Interviewer: The target is quinol monooxygenase YgiN from bacteria: MIRVLIERQFVEGMREELERVVREVIQEAVRAPGYLSGEILRDVEDNNHFVVISNWRSLEHWDAWYASDARRRVMACVEPMLQEPEHITVAEPV
The starting design is a 65-residue minibinder: QKKKKKKKKKKKKKKIRYRKKAAMKILKALIYYQKHNKKGGGGPPDEELFKILLRQFRILLRLLQ
Where do they meet?

Designer: On the target, mainly along two helical stretches, Glu17 to Glu28 and Ala70 to Met81, plus the loop Val11 to Met14 and Gln83. The binder lays two helices there. From helix 1, Lys15 pairs with Glu12, Arg19 hydrogen-bonds to Glu12's backbone, and Lys25 and Ile26 rest on Pro80. From helix 2, Leu49, Ile52 and Leu53 meet Cys77, Arg55 and Gln56 bond with Glu17, and Ile59, Leu60 and Leu63 gather around Met14. Structures and binding effects alike come from a structure prediction model and its interface scoring, not from measurement.

Interviewer: The starting design is the current lead, then. The first mutant carries Ala22→Asp on helix 1 and Gln56→Trp on helix 2. How does it do?

Designer: Predicted binding is much weaker, so the lead stays. The model no longer places the binder confidently. In the lead, Ala22 sits lightly against the target's Val11, Pro80 and Met81, while Gln56 touches Met14 and hydrogen-bonds to Glu17 and to Cys77's backbone. Both new side chains are larger, so crowding is a plausible inference, but the swaps can't be separated.

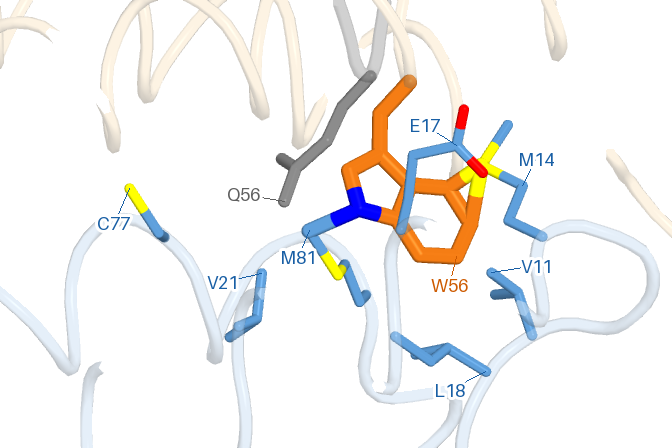
Gln56→Trp, with the old side chain in gray, the new one in orange and target residues including Met14, Glu17 and Cys77 in blue. Throughout, dashed lines are the polar contacts of just the one model drawn; the discussion ignores those that don't recur across predictions.

Interviewer: Next, Ile26→Val on helix 1 with Leu60→Gln on helix 2?

Designer: This pair is predicted to be strongly deleterious, and the lead is unchanged. Ile26 normally covers the target's Pro80, and Leu60 lies against Met14 and Met81. With both swapped, the predicted placement is unreliable. Putting a polar glutamine between two methionines probably hurts, though this mutant alone can't prove it.

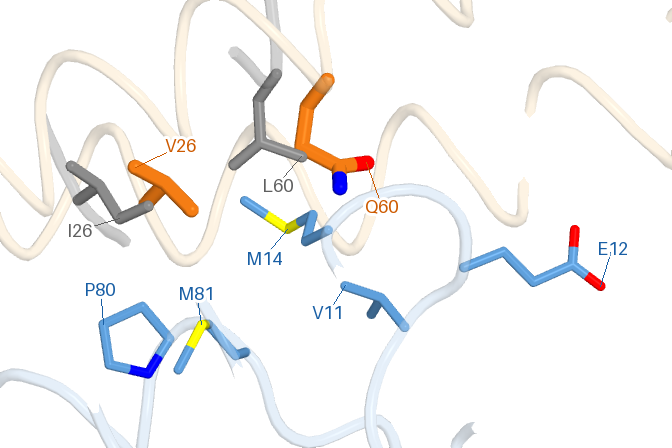
Ile26→Val and Leu60→Gln, near the target's Met14, Pro80 and Met81.

Interviewer: And Ala22→Leu together with Leu63→Gly, near the end of helix 2?

Designer: Predicted affinity falls sharply; the lead holds. Leu63 touches the target's Gly13 and Met14, and glycine has no side chain to do that. Ala22 is again made bigger where it lies close to Val11, Pro80 and Met81. Either change could contribute to the loss of a dependable pose.

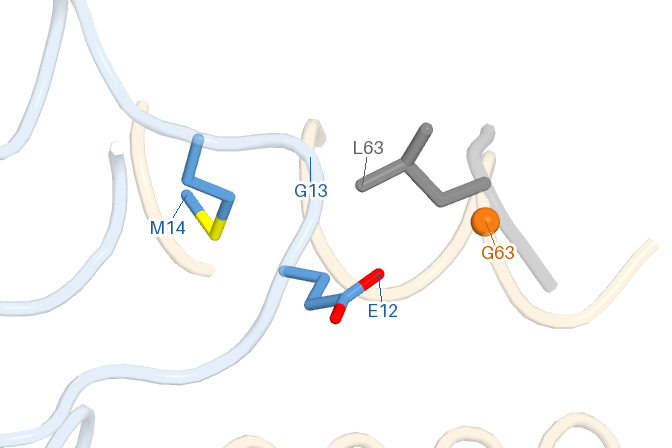
Leu63→Gly, laid onto the earlier design's pose, beside the target's Glu12, Gly13 and Met14.

Interviewer: Now Arg19→Tyr and Ala29→Asn, both on helix 1.

Designer: The modelled interaction gets stronger, and this mutant becomes the current lead. Tyr19 keeps arginine's hydrogen bond to the backbone of the target's Glu12 and adds contact with Val11 and Glu12. Asn29 bonds to Ala76's backbone, where alanine had no steady contact. Leu63 loses its touch on Gly13. The aromatic ring probably suits Val11 better than a charged chain, but the gain belongs to the pair.

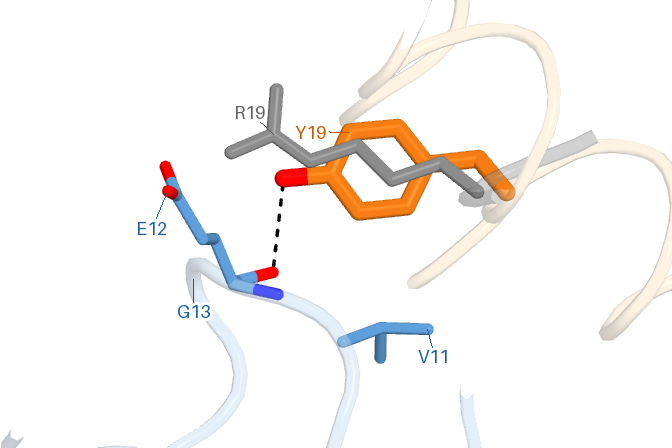
Arg19→Tyr, beside the target's Val11, Glu12 and Gly13.

Interviewer: From that lead, what of Asn29→His and Leu53→Trp?

Designer: Predicted binding is weaker, so neither swap is carried forward. His29 gives up the hydrogen bond to Ala76's backbone and only grazes Ala76 and Pro80. Trp53 bonds to that same backbone but leaves Cys77, and the binder's Tyr33 loses its contact with Ala76. Tryptophan's bulk may be displacing its neighbours.

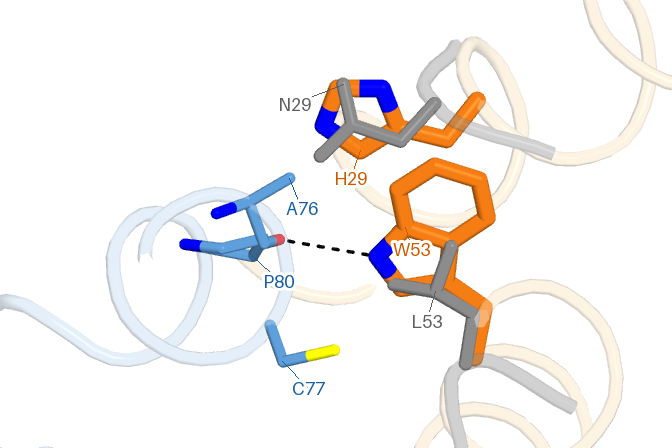
Asn29→His and Leu53→Trp, around the target's Ala76, Cys77 and Pro80.

Interviewer: Helix 2 again: Leu49→Asp and Arg55→His.

Designer: The pair is predicted to be very harmful, and the lead remains. Leu49 covers the target's Arg73 and Val74; Arg55 forms a salt bridge with Glu17, despite lying near the like-charged Arg20. In the mutant, the pose becomes uncertain. A likely factor is histidine's weaker positive charge opposite Glu17, but Leu49→Asp is equally open to blame.

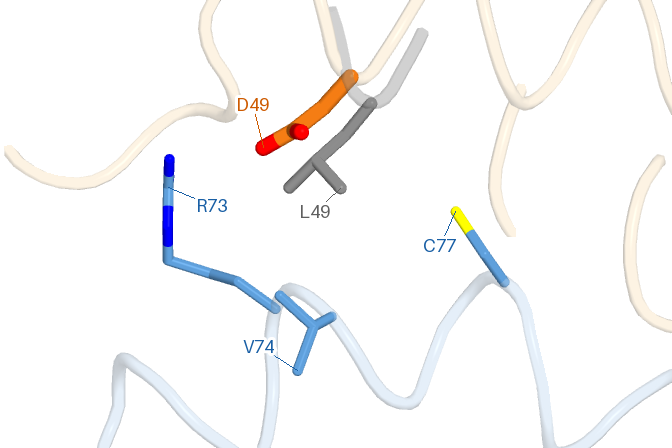
Leu49→Asp, laid onto the earlier design's pose, near the target's Arg73, Val74 and Cys77.

Interviewer: At the start of helix 1, Lys15→Leu and Tyr18→Leu?

Designer: Predicted to be neutral, so the lead is kept. Leu15 loses the salt bridge with the target's Glu12 and has only slight contact there. Leu18 still touches Gln83 but drops Val11. Elsewhere, the binder's Glu48 comes near Glu24, a like charge. The contacts don't show what offsets these losses.

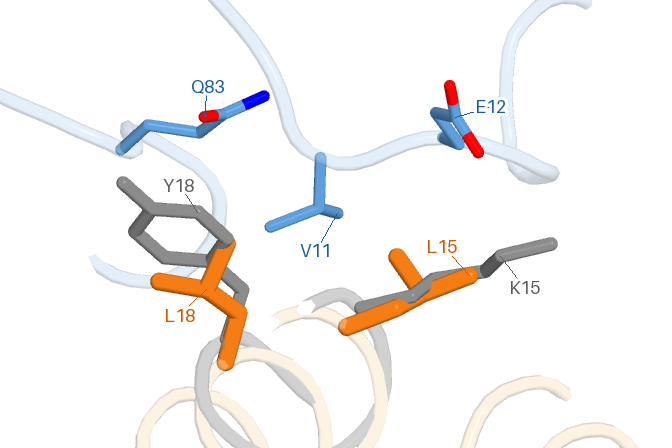
Lys15→Leu and Tyr18→Leu, near the target's Val11, Glu12 and Gln83.

Interviewer: Ala22→Leu returns, this time with Asp46→Glu at the start of helix 2.

Designer: Predicted affinity drops heavily, and the lead stands. Ala22 lies lightly by the target's Pro80 and Met81, while Asp46 makes a salt bridge with Arg73. The mutant has no trustworthy pose. Glutamate keeps the negative charge, so charge loss can't be the reason; extra size at either position is a fair suspicion.

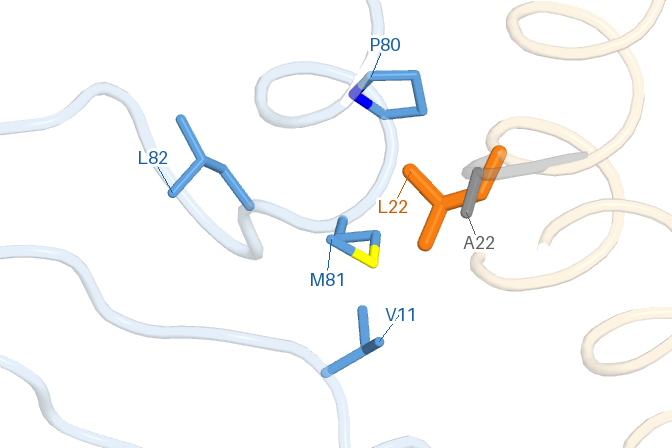
Ala22→Leu, around the target's Val11, Pro80, Met81 and Leu82.

Interviewer: Tyr18→Leu also comes back, now paired with Gln56→Met.

Designer: It's harmless by prediction but no improvement, so the lead doesn't change. Leu18 keeps the target's Gln83 and loses Val11. Met56 gives up its hydrogen bonds to Glu17 and Cys77's backbone, yet touches Met14, Val21, Cys77 and Met81. Its nonpolar contacts probably compensate for the lost polar ones. Glu48 again nears Glu24.

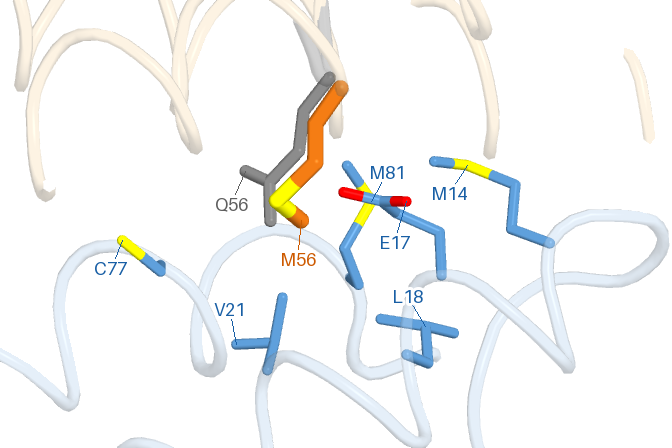
Gln56→Met, among target residues including Met14, Glu17, Val21 and Cys77.

Interviewer: What about the loop between the helices, with Gly42→Ile and Pro45→Lys?

Designer: Predicted binding is essentially unchanged, and the lead stays put. Residue 42 has no steady contact before or after. Pro45 sits only lightly by the target's Arg73, whereas Lys45 forms salt bridges with Glu24 and Glu28. It also nears Arg31, and Tyr33 loses Ala76. Attraction and repulsion may roughly cancel.

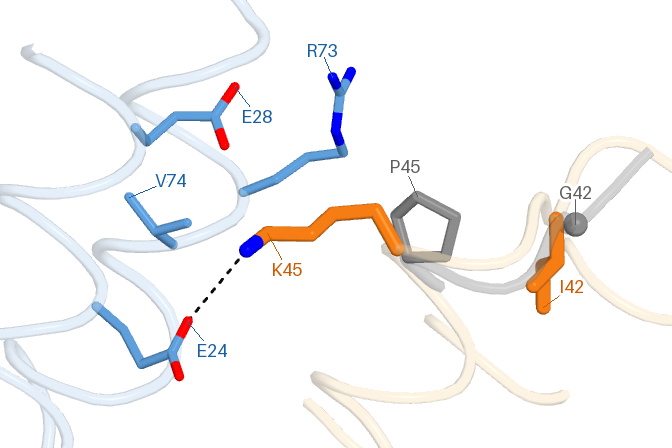
Gly42→Ile and Pro45→Lys, near the target's Glu24, Glu28, Arg73 and Val74.

Interviewer: Then Lys25→Gln on helix 1 and Leu60→Val on helix 2?

Designer: The modelled interaction gets weaker, and the lead is retained. Gln25 still covers the target's Pro80 but loses lysine's salt bridge with Glu79, a plausible cost. Val60 keeps both Met14 and Met81. Tyr33's contact with Ala76 also goes.

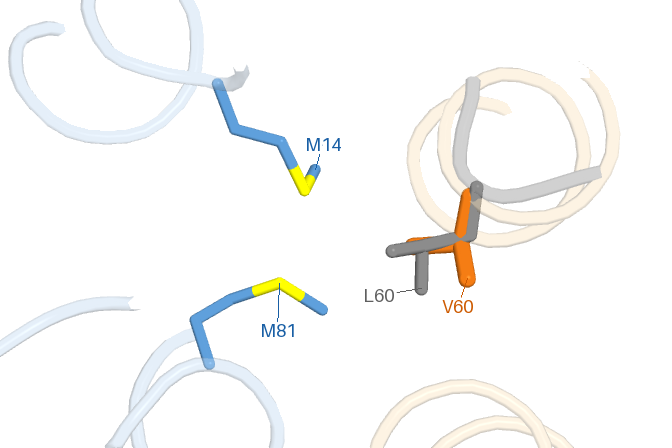
Leu60→Val, between the target's Met14 and Met81.

Interviewer: Lysine 25 again, as Lys25→Glu, alongside Ile26→Tyr.

Designer: Predicted to be severely deleterious; the lead survives. Lys25 pairs with the target's Glu79 and covers Pro80, and Ile26 touches Pro80 and Met81. The model loses confidence in the mutant's pose. Glutamate would put a negative charge near Glu79, a likely source of repulsion, though the larger Tyr26 may matter too.

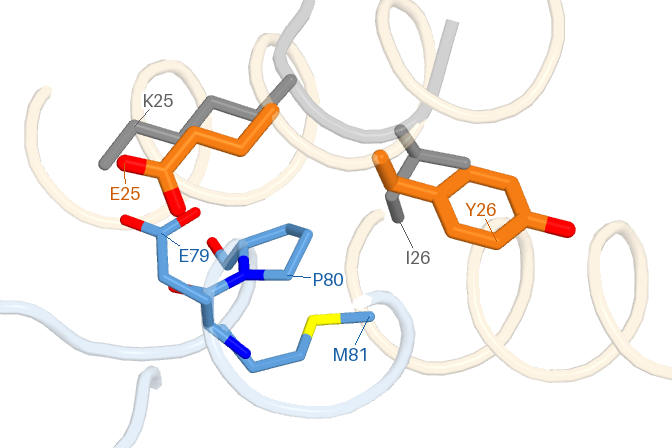
Lys25→Glu and Ile26→Tyr, laid onto the earlier design's pose, near the target's Glu79, Pro80 and Met81.

Interviewer: How does Asp46→Tyr with Leu60→Glu fare?

Designer: Far weaker predicted binding, with no change of lead. Asp46's salt bridge to the target's Arg73 and Leu60's contacts with Met14 and Met81 no longer belong to a reliable pose. A charged glutamate is probably a poor match for those methionines, but the mutant doesn't isolate it.

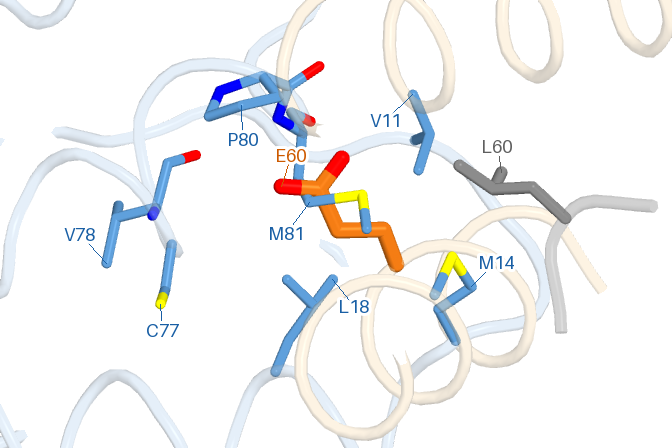
Leu60→Glu, laid onto the earlier design's pose, among target residues including Met14, Cys77 and Met81.

Interviewer: Ala22→Asn and Leu53→Met?

Designer: That is predicted to be very harmful, so the lead is untouched. Ala22 is close to the target's Pro80 and Met81, and Leu53 rests on Cys77. The mutant's placement can't be trusted. Asparagine, like aspartate and leucine before it, is larger than alanine, so a tight fit at 22 remains a reasonable inference.

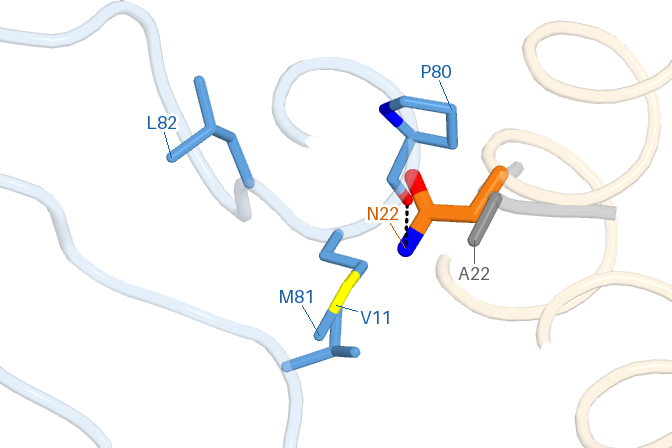
Ala22→Asn, near the target's Val11, Pro80, Met81 and Leu82.

Interviewer: Next is Tyr19→Phe, with Asp46→Glu once more.

Designer: Predicted affinity collapses, and the lead remains in place. Tyr19 touches the target's Val11 and Glu12 and bonds to Glu12's backbone; Asp46 pairs with Arg73. Phenylalanine lacks the hydroxyl, while glutamate is longer than aspartate. The contacts don't reveal which swap costs the model its confident pose.

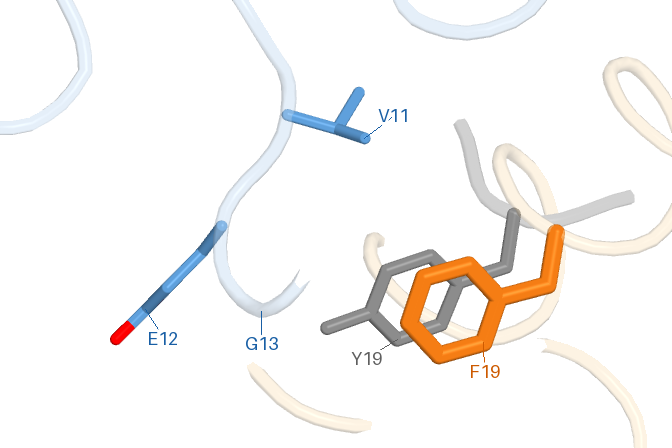
Tyr19→Phe, beside the target's Val11, Glu12 and Gly13.

Interviewer: And Tyr19→Leu with Ile26→Val?

Designer: Predicted binding is stronger, and both swaps enter the current lead. Leu19 keeps the target's Val11 but gives up Glu12 and its backbone bond. Val26 keeps Pro80 and drops Met81. Leu63 regains Gly13, while Glu48 nears the like-charged Glu24. More contacts are lost than gained at the swapped positions, so the list doesn't explain the improvement.

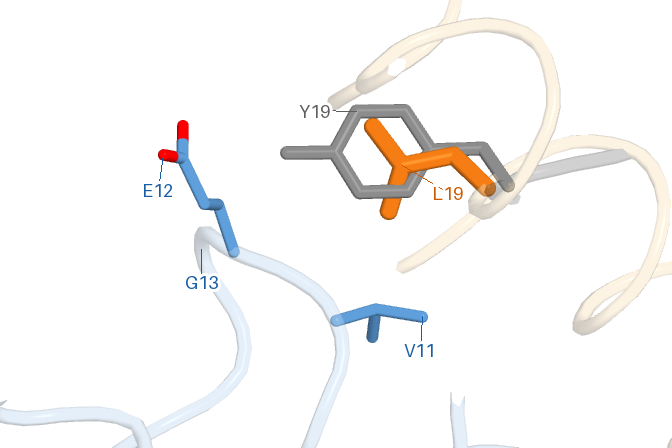
Tyr19→Leu, beside the target's Val11, Glu12 and Gly13.

Interviewer: The last mutant has Lys21→Arg, and Pro45→Lys again.

Designer: Its predicted effect is neutral, so the lead stands. Arg21 hydrogen-bonds to the backbones of the target's Leu82 and Gln83, where Lys21 has no steady contact. Lys45 pairs with Glu28 but also nears Arg31, and Leu49 gains Cys77. The favorable charge pairing is probably offset, at least partly, by repulsion.

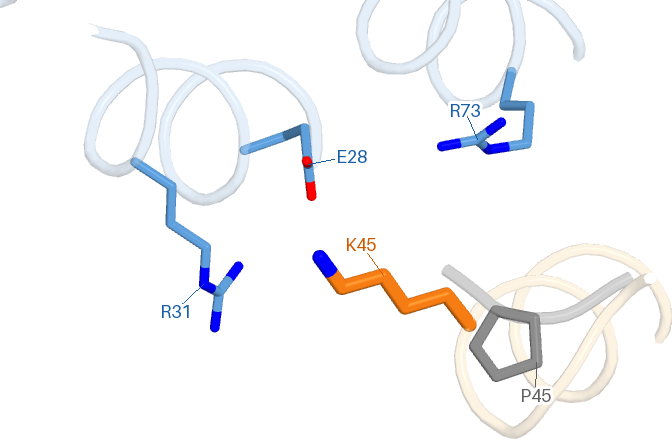
Pro45→Lys, near the target's Glu28, Arg31 and Arg73.

Interviewer: Which design finishes as the overall best?

Designer: The lead with Leu19, Val26 and Asn29. Its predicted binding is far stronger than the starting design's, with a confident modelled interface.
Final design: QKKKKKKKKKKKKKKIRYLKKAAMKVLKNLIYYQKHNKKGGGGPPDEELFKILLRQFRILLRLLQ

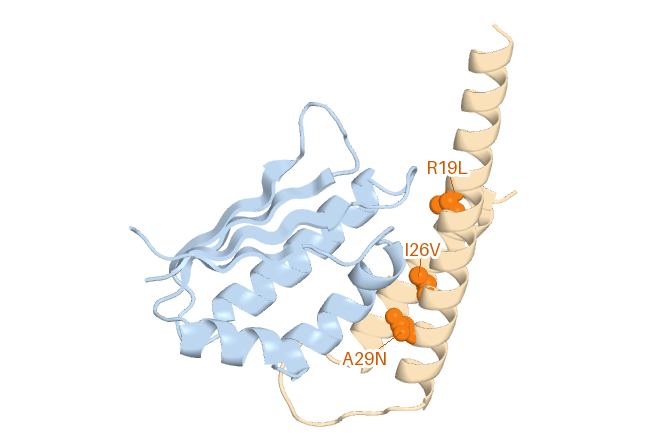
The whole final complex, with the target in pale blue, the binder in pale orange and the side chains that differ from the start as orange spheres.

Interviewer: So what does this target want from a binder?

Designer: The predictions favor a nonpolar core on helix 2. Leu49, Ile52 and Leu53 cover Arg73 and Cys77, while Ile59, Leu60 and Leu63 surround Met14. At 60, avoid polar or charged side chains: both mutants with one fail badly, though each has a second swap. Valine there keeps the contacts, but its mutant is still weaker.

On helix 1, keep 22 small; every larger replacement sits in a failed mutant, always with company. Position 19 favors leucine against Val11, and valine is acceptable at 26 beside Pro80. Asn29 is worth keeping for its bond to Ala76's backbone. A positive charge at 25 looks safer than a negative one near Glu79.

Around the edge, match charges: Asp46 with Arg73, and Arg55 with Glu17. Even Asp46→Glu appears only in failed mutants, so aspartate is the cautious choice. Positions 18 and 45 look tolerant, and 56 accepts glutamine or methionine, while tryptophan appears only in a failed pair. Since every mutant changes two residues, these remain predicted preferences, not proven rules.